# Mutating a minibinder against an MmcQ/YjbR family protein

The target is an MmcQ/YjbR family DNA-binding protein from Propionibacteriales.

Target sequence: MSDSAPSTTELIMDLLARVRRICHSLPEVTERGDDTIAFSVHGRGFAVFWPDWFSDPRPSVWCKAPPGVQEELIEADPERFFRPAWHSRFGWIGVRLEPPPAPDDWSELTAMLETAYRLVAPKKLTRQPPPRE

Starting binder: IAEELRRMVAEPNLDERQIRNLAKFLAFVLRQYPDDPGIRSAAQEFLKRFAGHTSPEADKLREVVAR

A model of the two together, with the target as the first chain:
Amino acid sequence: MSDSAPSTTELIMDLLARVRRICHSLPEVTERGDDTIAFSVHGRGFAVFWPDWFSDPRPSVWCKAPPGVQEELIEADPERFFRPAWHSRFGWIGVRLEPPPAPDDWSELTAMLETAYRLVAPKKLTRQPPPRE
Amino acid sequence: IAEELRRMVAEPNLDERQIRNLAKFLAFVLRQYPDDPGIRSAAQEFLKRFAGHTSPEADKLREVVAR
Repeated sequence: MSDSAPSTTELIMDLLARVRRICHSLPEVTERGDDTIAFSVHGRGFAVFWPDWFSDPRPSVWCKAPPGVQEELIEADPERFFRPAWHSRFGWIGVRLEPPPAPDDWSELTAMLETAYRLVAPKKLTRQPPPRE
Repeated sequence: IAEELRRMVAEPNLDERQIRNLAKFLAFVLRQYPDDPGIRSAAQEFLKRFAGHTSPEADKLREVVAR
């Protein structure tokens, strides 16, 4: 049952499954697409998973970032963070997923996706509710 | 801005994968910014250059442009 090493397709599908799990842990997220998946809340896009890109065949996630954060991240780690085509003028950042992220990098990406969601979601979904069981 | 998109559309040796990726990207950005004339112009140039290309991605872009 277990594989010794995944194929490129299996690796991309595993990466997408992880991104999907993170995004769908957020309230009322929907997705659109087949292999390129756009994540939205009430029609407002906050993240896109690209299995490959025009000039860079490596998988990535593009997501909305708070003002000024885009430049800080790229400066700190230009091998992981990049300016996505067009969207960088609107505060989006690209995150390379190859080589596959380490656990701490996944924690960081999770926080980034939560932030991207909060930047576009309706206020009633982003208000700080008390913790629930 | 638009210049980056038009450069991508004008690239001389696009293969089938790149053409489909570009169609998906243009449809995605045009949905997000439907009133941006640079995006719309780049999408129109794409459809003109690849008028003979048939794929679900290109069909979707035609729908978005035509709105």

Every structure and binding outcome here is a computed prediction, with no measurement behind it.

## p.Phe25Leu and p.Gln32Asn

Problem: In the binder's second helix, Phe25 rests against target Trp50, Trp53, Trp62 and Ala85, while Gln32 only grazes target Gly45. Would p.Phe25Leu with p.Gln32Asn be a step backward?

Solution: No, a predicted step forward, and this mutant becomes the incumbent, the design we build on. Leu25 keeps Trp50 and Trp53, Asn32 hydrogen-bonds to the Gly45 backbone, and binder Phe28 gains target Gly45 and Trp92, though some contacts elsewhere disappear. The shorter amide may suit that backbone, but we cannot credit either mutation alone.

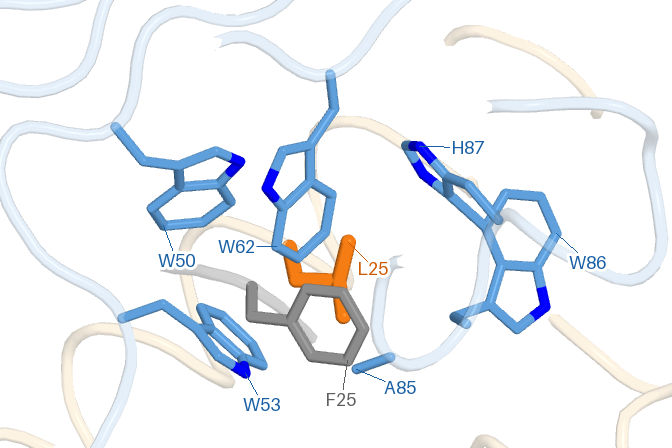
Close-up of p.Phe25Leu, with the old side chain gray, the new one orange, and target residues including Trp50, Trp53 and Trp62 blue. These views use one predicted model apiece and draw its polar contacts as dashes; some don't hold up in repeat predictions, and the text doesn't count them.

## p.Glu4Thr

Problem: Glu4, in the binder's first helix, just brushes target Ala85 and Trp86. Does p.Glu4Thr strengthen or weaken the complex?

Solution: It weakens the predicted complex, and the incumbent stays. The mutant cannot be placed reliably, and such faint contacts explain little. Losing the charge may matter, as may threonine's lower tendency to form helices.

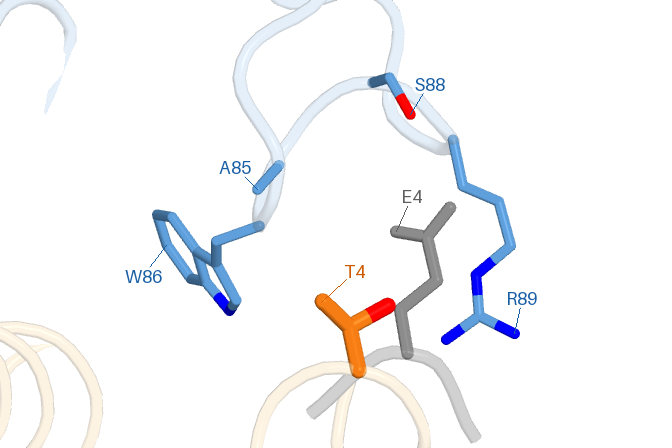
The p.Glu4Thr site beside target Ala85, Trp86 and Arg89.

## p.Gln18Trp

Problem: Binder Gln18, in the second helix, lies against target Phe54. Is p.Gln18Trp tolerated without loss of affinity?

Solution: No, predicted affinity falls sharply, and no trustworthy pose emerges. Pairing aromatic rings sounds attractive, but this position may depend on glutamine's slender shape and polar tip.

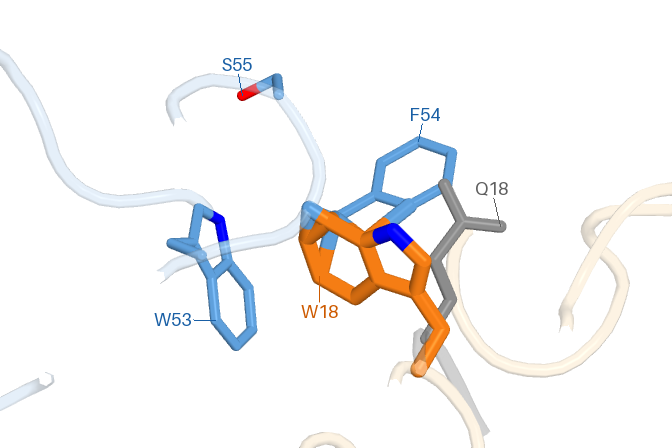
The p.Gln18Trp site with target Trp53, Phe54 and Ser55.

## p.Arg17Tyr

Problem: Arg17, on the same binder helix, forms a salt bridge with target Asp52. Does p.Arg17Tyr weaken or strengthen binding?

Solution: It greatly weakens predicted binding and leaves the pose uncertain. Tyrosine offers the aspartate no positive charge, so the lost salt bridge is a likely cause.

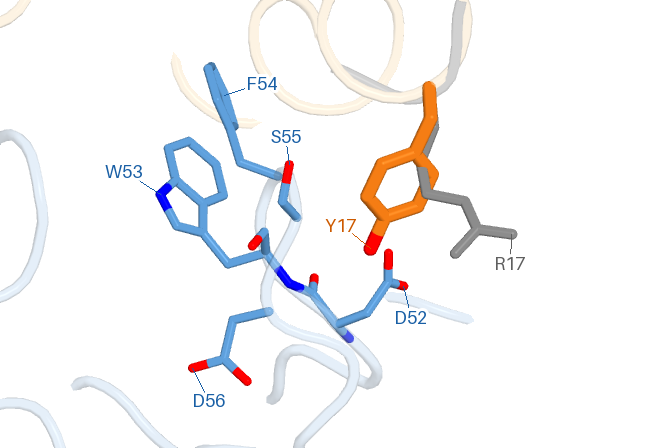
The p.Arg17Tyr mutant laid onto the incumbent's pose, near target Asp52, Phe54 and Asp56.

## p.Leu22Gln and p.Tyr33Lys

Problem: Binder Leu22, in the second helix, scarcely reaches target Phe54. Tyr33, in the following loop, leans on target Trp86 and Phe90. Would p.Leu22Gln with p.Tyr33Lys be a step backward?

Solution: Yes, modelled binding worsens greatly, with no dependable pose. Lysine would remove a ring from an aromatic patch, and glutamine might loosen the binder's own packing. Either could be responsible.

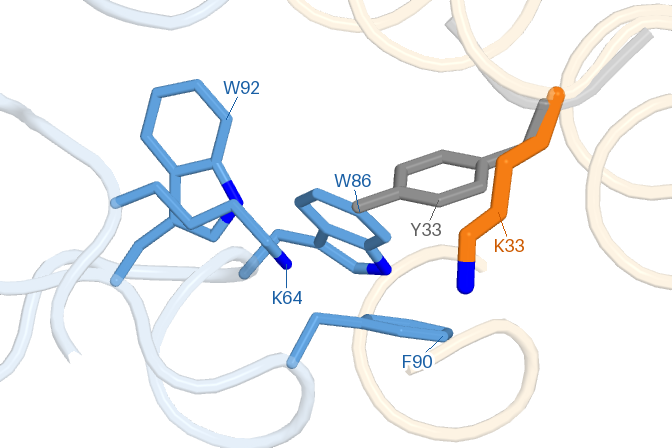
The p.Tyr33Lys mutation laid onto the incumbent's pose, with target Lys64, Trp86 and Phe90.

## p.Arg31Gln

Problem: Binder Arg31, late in the second helix, touches target Arg32, bringing like charges together. Does p.Arg31Gln strengthen or weaken the complex?

Solution: It does neither in the prediction, so the incumbent keeps Arg31. Gln31 hardly meets Arg32, but binder Lys60 now lies near that arginine, and binder Asn32 loses its packing against target Gly45. Any relief from repulsion may simply be offset.

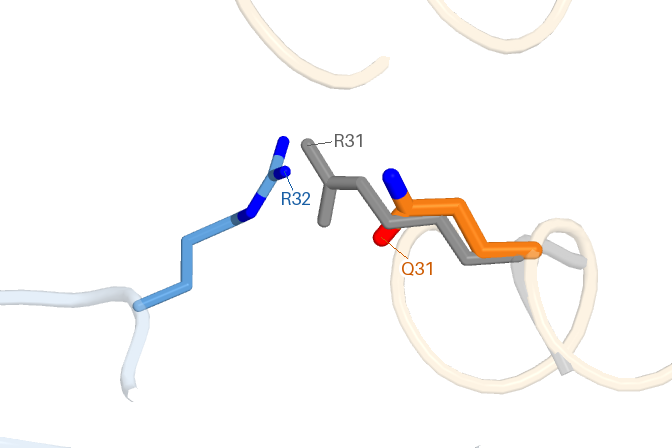
The p.Arg31Gln site opposite target Arg32.

## p.Gln18Gly and p.Tyr33Leu

Problem: Recall that binder Gln18 meets target Phe54, while Tyr33 meets target Trp86 and Phe90. Is p.Gln18Gly with p.Tyr33Leu tolerated without loss of affinity?

Solution: No, much of the computed affinity is lost, and the binder's placement is unresolved. Glycine removes a side chain and tends to destabilize helices, while leucine lacks tyrosine's flat ring. This mutant cannot separate those possible costs.

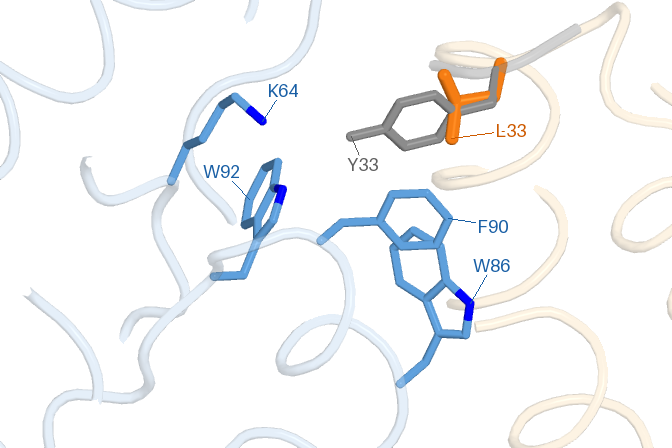
The p.Tyr33Leu mutation superimposed on the incumbent's pose, near target Trp86, Phe90 and Trp92.

## p.Asn21Tyr

Problem: In the incumbent's second helix, Asn21 nestles among target Trp50, Trp53 and Phe54 and hydrogen-bonds to the Phe54 backbone. Does p.Asn21Tyr weaken or strengthen binding?

Solution: Binding is expected to weaken severely, and no convincing pose appears. Tyrosine is probably too large to fit here and reproduce the hydrogen bond. Even aromatic surroundings can call for a small polar residue.

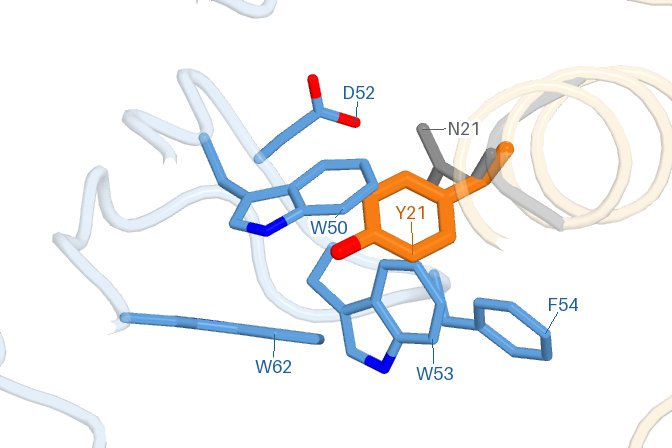
The p.Asn21Tyr mutant overlaid on the incumbent's pose, among target Trp50, Trp53 and Phe54.

## p.Glu4Asn and p.Leu14Phe

Problem: Binder Glu4 skims target Ala85 and Trp86, and Leu14, in a binder loop, contacts target Phe54. Would p.Glu4Asn with p.Leu14Phe be a step backward?

Solution: Yes, predicted binding worsens, without a reliable pose to inspect. Like threonine, asparagine is uncharged and favors helices less than glutamate does, but the bulkier Phe14 could also be responsible.

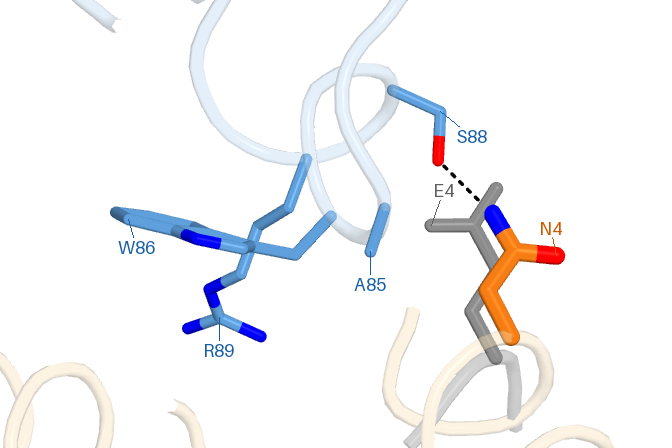
The p.Glu4Asn site with target Ala85, Trp86 and Arg89.

## p.Asn32Ile

Problem: Asn32, ending the binder's second helix, sits against target Gly45 and hydrogen-bonds to its backbone. Does p.Asn32Ile strengthen or weaken the complex?

Solution: It weakens the modelled complex, whose geometry becomes uncertain. Isoleucine's side chain cannot form hydrogen bonds, which suggests that the amide's link to the target backbone is useful.

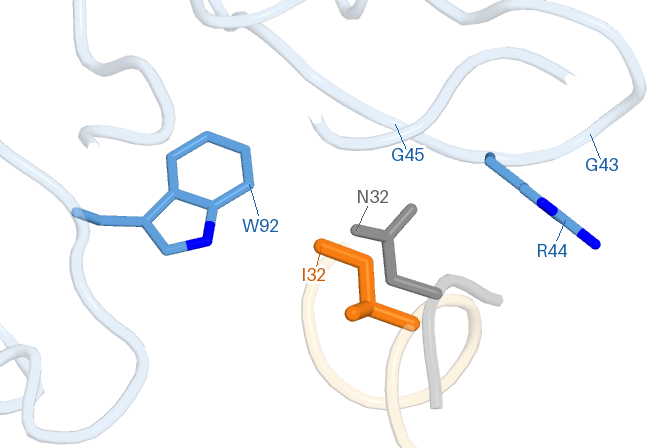
The p.Asn32Ile site beside target Arg44, Gly45 and Trp92.

## p.Gln18Ile and p.Tyr33Gln

Problem: The incumbent still sets Gln18 against target Phe54 and Tyr33 against target Trp86 and Phe90. Is p.Gln18Ile with p.Tyr33Gln tolerated without loss of affinity?

Solution: No, the predicted loss is large, and no clear pose results. Branched isoleucine may fit poorly where glutamine did, and Gln33 supplies no ring. Again we cannot divide the blame.

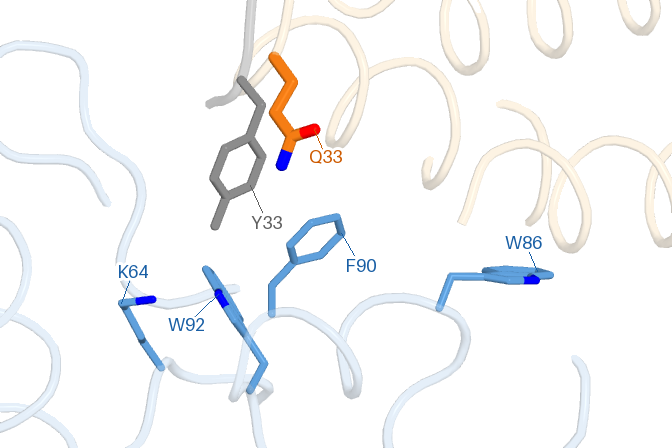
The p.Tyr33Gln site with target Trp86, Phe90 and Trp92.

## p.Lys24Asn

Problem: Binder Lys24, midway along the second helix, forms a salt bridge with target Asp35, hydrogen-bonds to Thr36, and lies against Thr36 and Trp50. Does p.Lys24Asn weaken or strengthen binding?

Solution: It strengthens predicted binding, giving us a new incumbent. Asn24 keeps the packing but loses the salt bridge and hydrogen bond. Binder Ile1 gains target Phe90, and binder Glu57 approaches the like-charged Asp35. These contacts do not readily explain the gain. Perhaps partly burying lysine's charge costs more than its bonds repay.

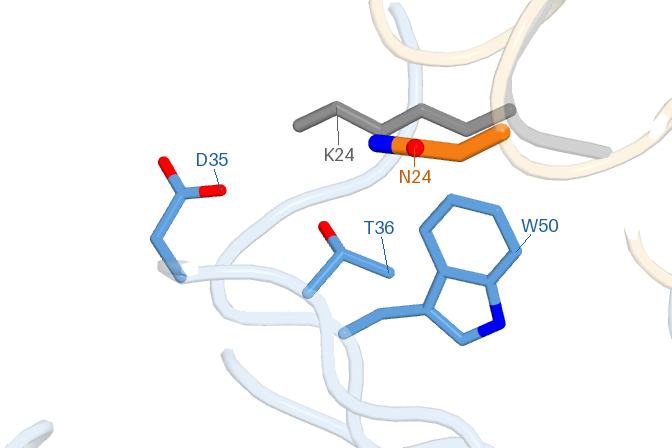
The p.Lys24Asn site with target Asp35, Thr36 and Trp50.

## p.Met8Trp

Problem: Met8, in the binder's first helix, touches target Trp53 and Ala85. Would p.Met8Trp be a step backward?

Solution: No, the prediction is more like standing still, and Met8 stays. Trp8 adds target Phe54, but binder Arg17 and Asn21 lose packing against target Asp52 and Trp50, respectively. The larger side chain seems merely to trade contacts.

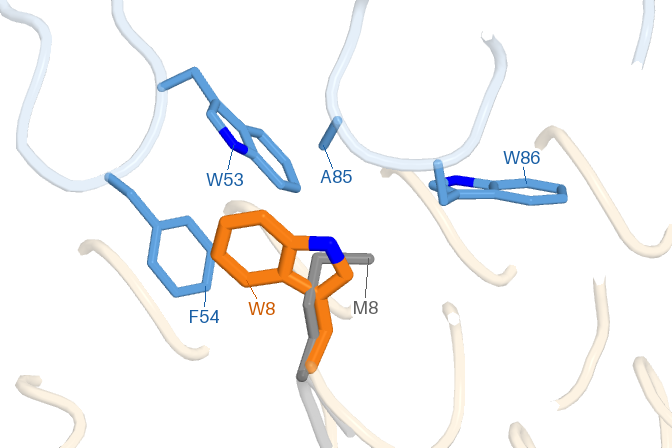
The p.Met8Trp site beside target Trp53, Phe54 and Ala85.

## p.Ile1Ser

Problem: Ile1, at the binder's amino terminus, rests on target Trp86, Arg89 and Phe90. Does p.Ile1Ser strengthen or weaken the complex?

Solution: It greatly strengthens the predicted complex, and this mutant becomes the incumbent. Ser1 gives up that packing, and its backbone hydrogen-bonds to the backbone of Trp86. Binder Met8 also gains target Phe54, while Arg17 loses packing against target Asp52. A smaller side chain probably lets the main chains approach each other.

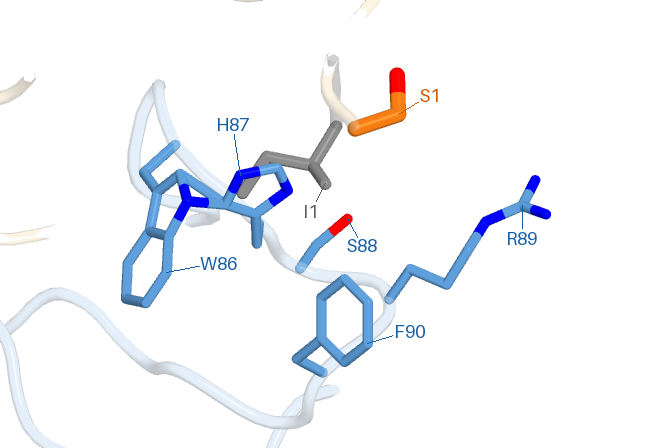
The p.Ile1Ser site with target Trp86, Arg89 and Phe90.

## p.Tyr33Leu

Problem: In this incumbent, loop residue Tyr33 lies against target Trp86. Is p.Tyr33Leu on its own tolerated without loss of affinity?

Solution: No, computed affinity drops steeply. Leu33 meets target Phe90 instead, and the binder shifts: its Met8, Leu25 and Phe28 lose target Ala85, Trp50 and Gly45, respectively. With the mutation now isolated, we can infer that tyrosine helps seat the whole binder, consistent with the earlier mutants that replace it.

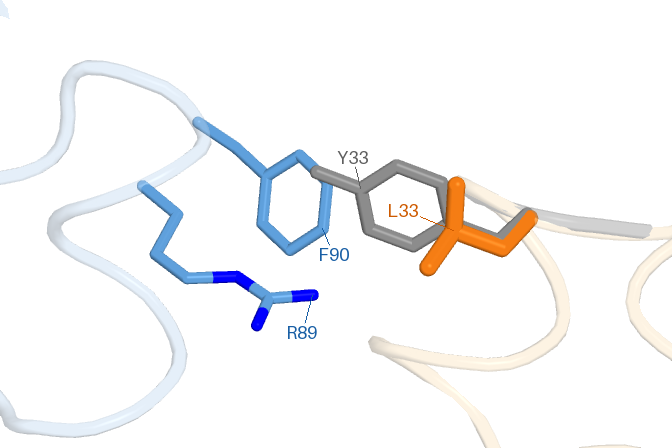
The p.Tyr33Leu site near target Arg89 and Phe90, with the old binder laid onto the new pose.

## p.Phe28Gln and p.Asn32His

Problem: From the binder's second helix, Phe28 contacts target Ala38, Gly45, Val48, Trp86 and Trp92, while Asn32 bonds to the Gly45 backbone. Does p.Phe28Gln with p.Asn32His weaken or strengthen binding?

Solution: Modelled binding becomes far weaker. Gln28 retains only Val48, and His32 loses the hydrogen bond. New bonds from binder Glu4 and Arg17 to the target backbone apparently cannot compensate, and Arg17 loses a salt bridge that the incumbent makes with target Asp35. An underfilled hydrophobic pocket is a plausible cause, though both mutations may contribute.

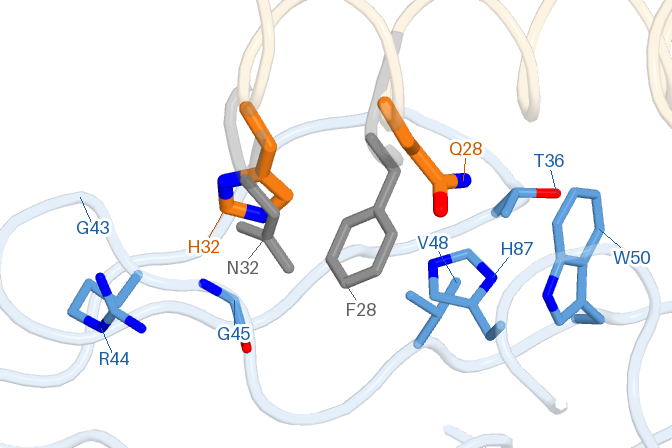
The p.Phe28Gln and p.Asn32His sites with target Gly45, Val48 and Trp50.

## p.Gln18Val and p.Phe28Leu

Problem: Binder Gln18 adjoins target Phe54, and Phe28 occupies the pocket around target Val48 and Trp92. Would p.Gln18Val with p.Phe28Leu be a step backward?

Solution: Yes, a large one for predicted binding, with no credible pose. Leucine may fill the pocket less well than phenylalanine. However, every mutant replacing Gln18 fares badly, so valine alone might account for the result.

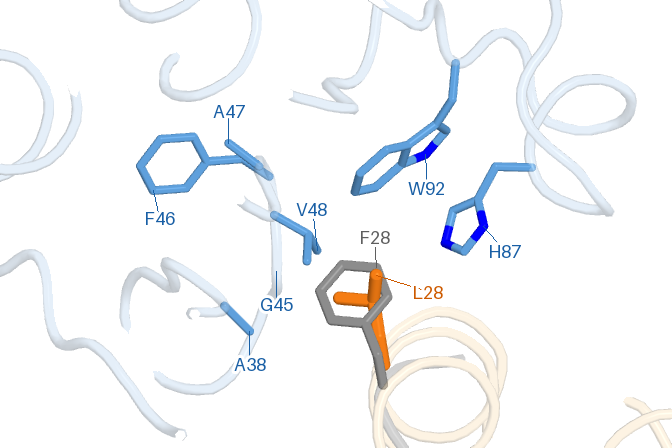
The p.Phe28Leu site among target Ala38, Gly45, Val48 and Trp92.

## What this target wants from a binder

The best design carries p.Ile1Ser, p.Lys24Asn, p.Phe25Leu and p.Gln32Asn. It has a confidently modelled interface and is predicted to bind far better than the starting binder.

Final binder: SAEELRRMVAEPNLDERQIRNLANLLAFVLRNYPDDPGIRSAAQEFLKRFAGHTSPEADKLREVVAR

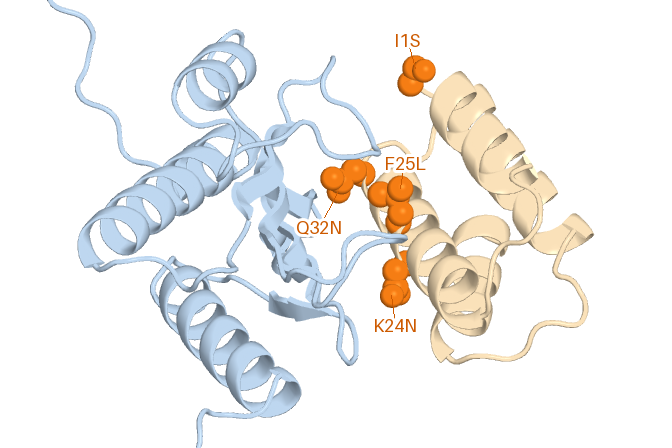
The whole final complex, with the target pale blue, the binder pale orange, and side chains that differ from the start as orange spheres.

The predictions favor a helix that presents hydrophobic side chains to the target's aromatic surface. Binder Leu25 lies among the tryptophans, Phe28 fills the pocket by target Val48, and Tyr33, just beyond the helix, sets a ring against target Trp86. Binder Leu5, Met8, Leu14 and Val29 extend this packing.

Around it, they favor small residues that reach the target's backbone: Ser1 at Trp86, Asn21 at Phe54 and Asn32 at Gly45. Charge appears useful at binder position 17, where arginine pairs with target Asp35 and Asp52, whereas position 24 does better with neutral asparagine than with lysine.

They argue against replacing binder Glu4, Gln18 or Tyr33, putting tyrosine at positions 17 or 21, or giving up the amide at 32. Phe28 seems worth keeping too, although it is only ever changed alongside another residue. Extra bulk at position 8 and removal of the charge at 31 bring no predicted gain.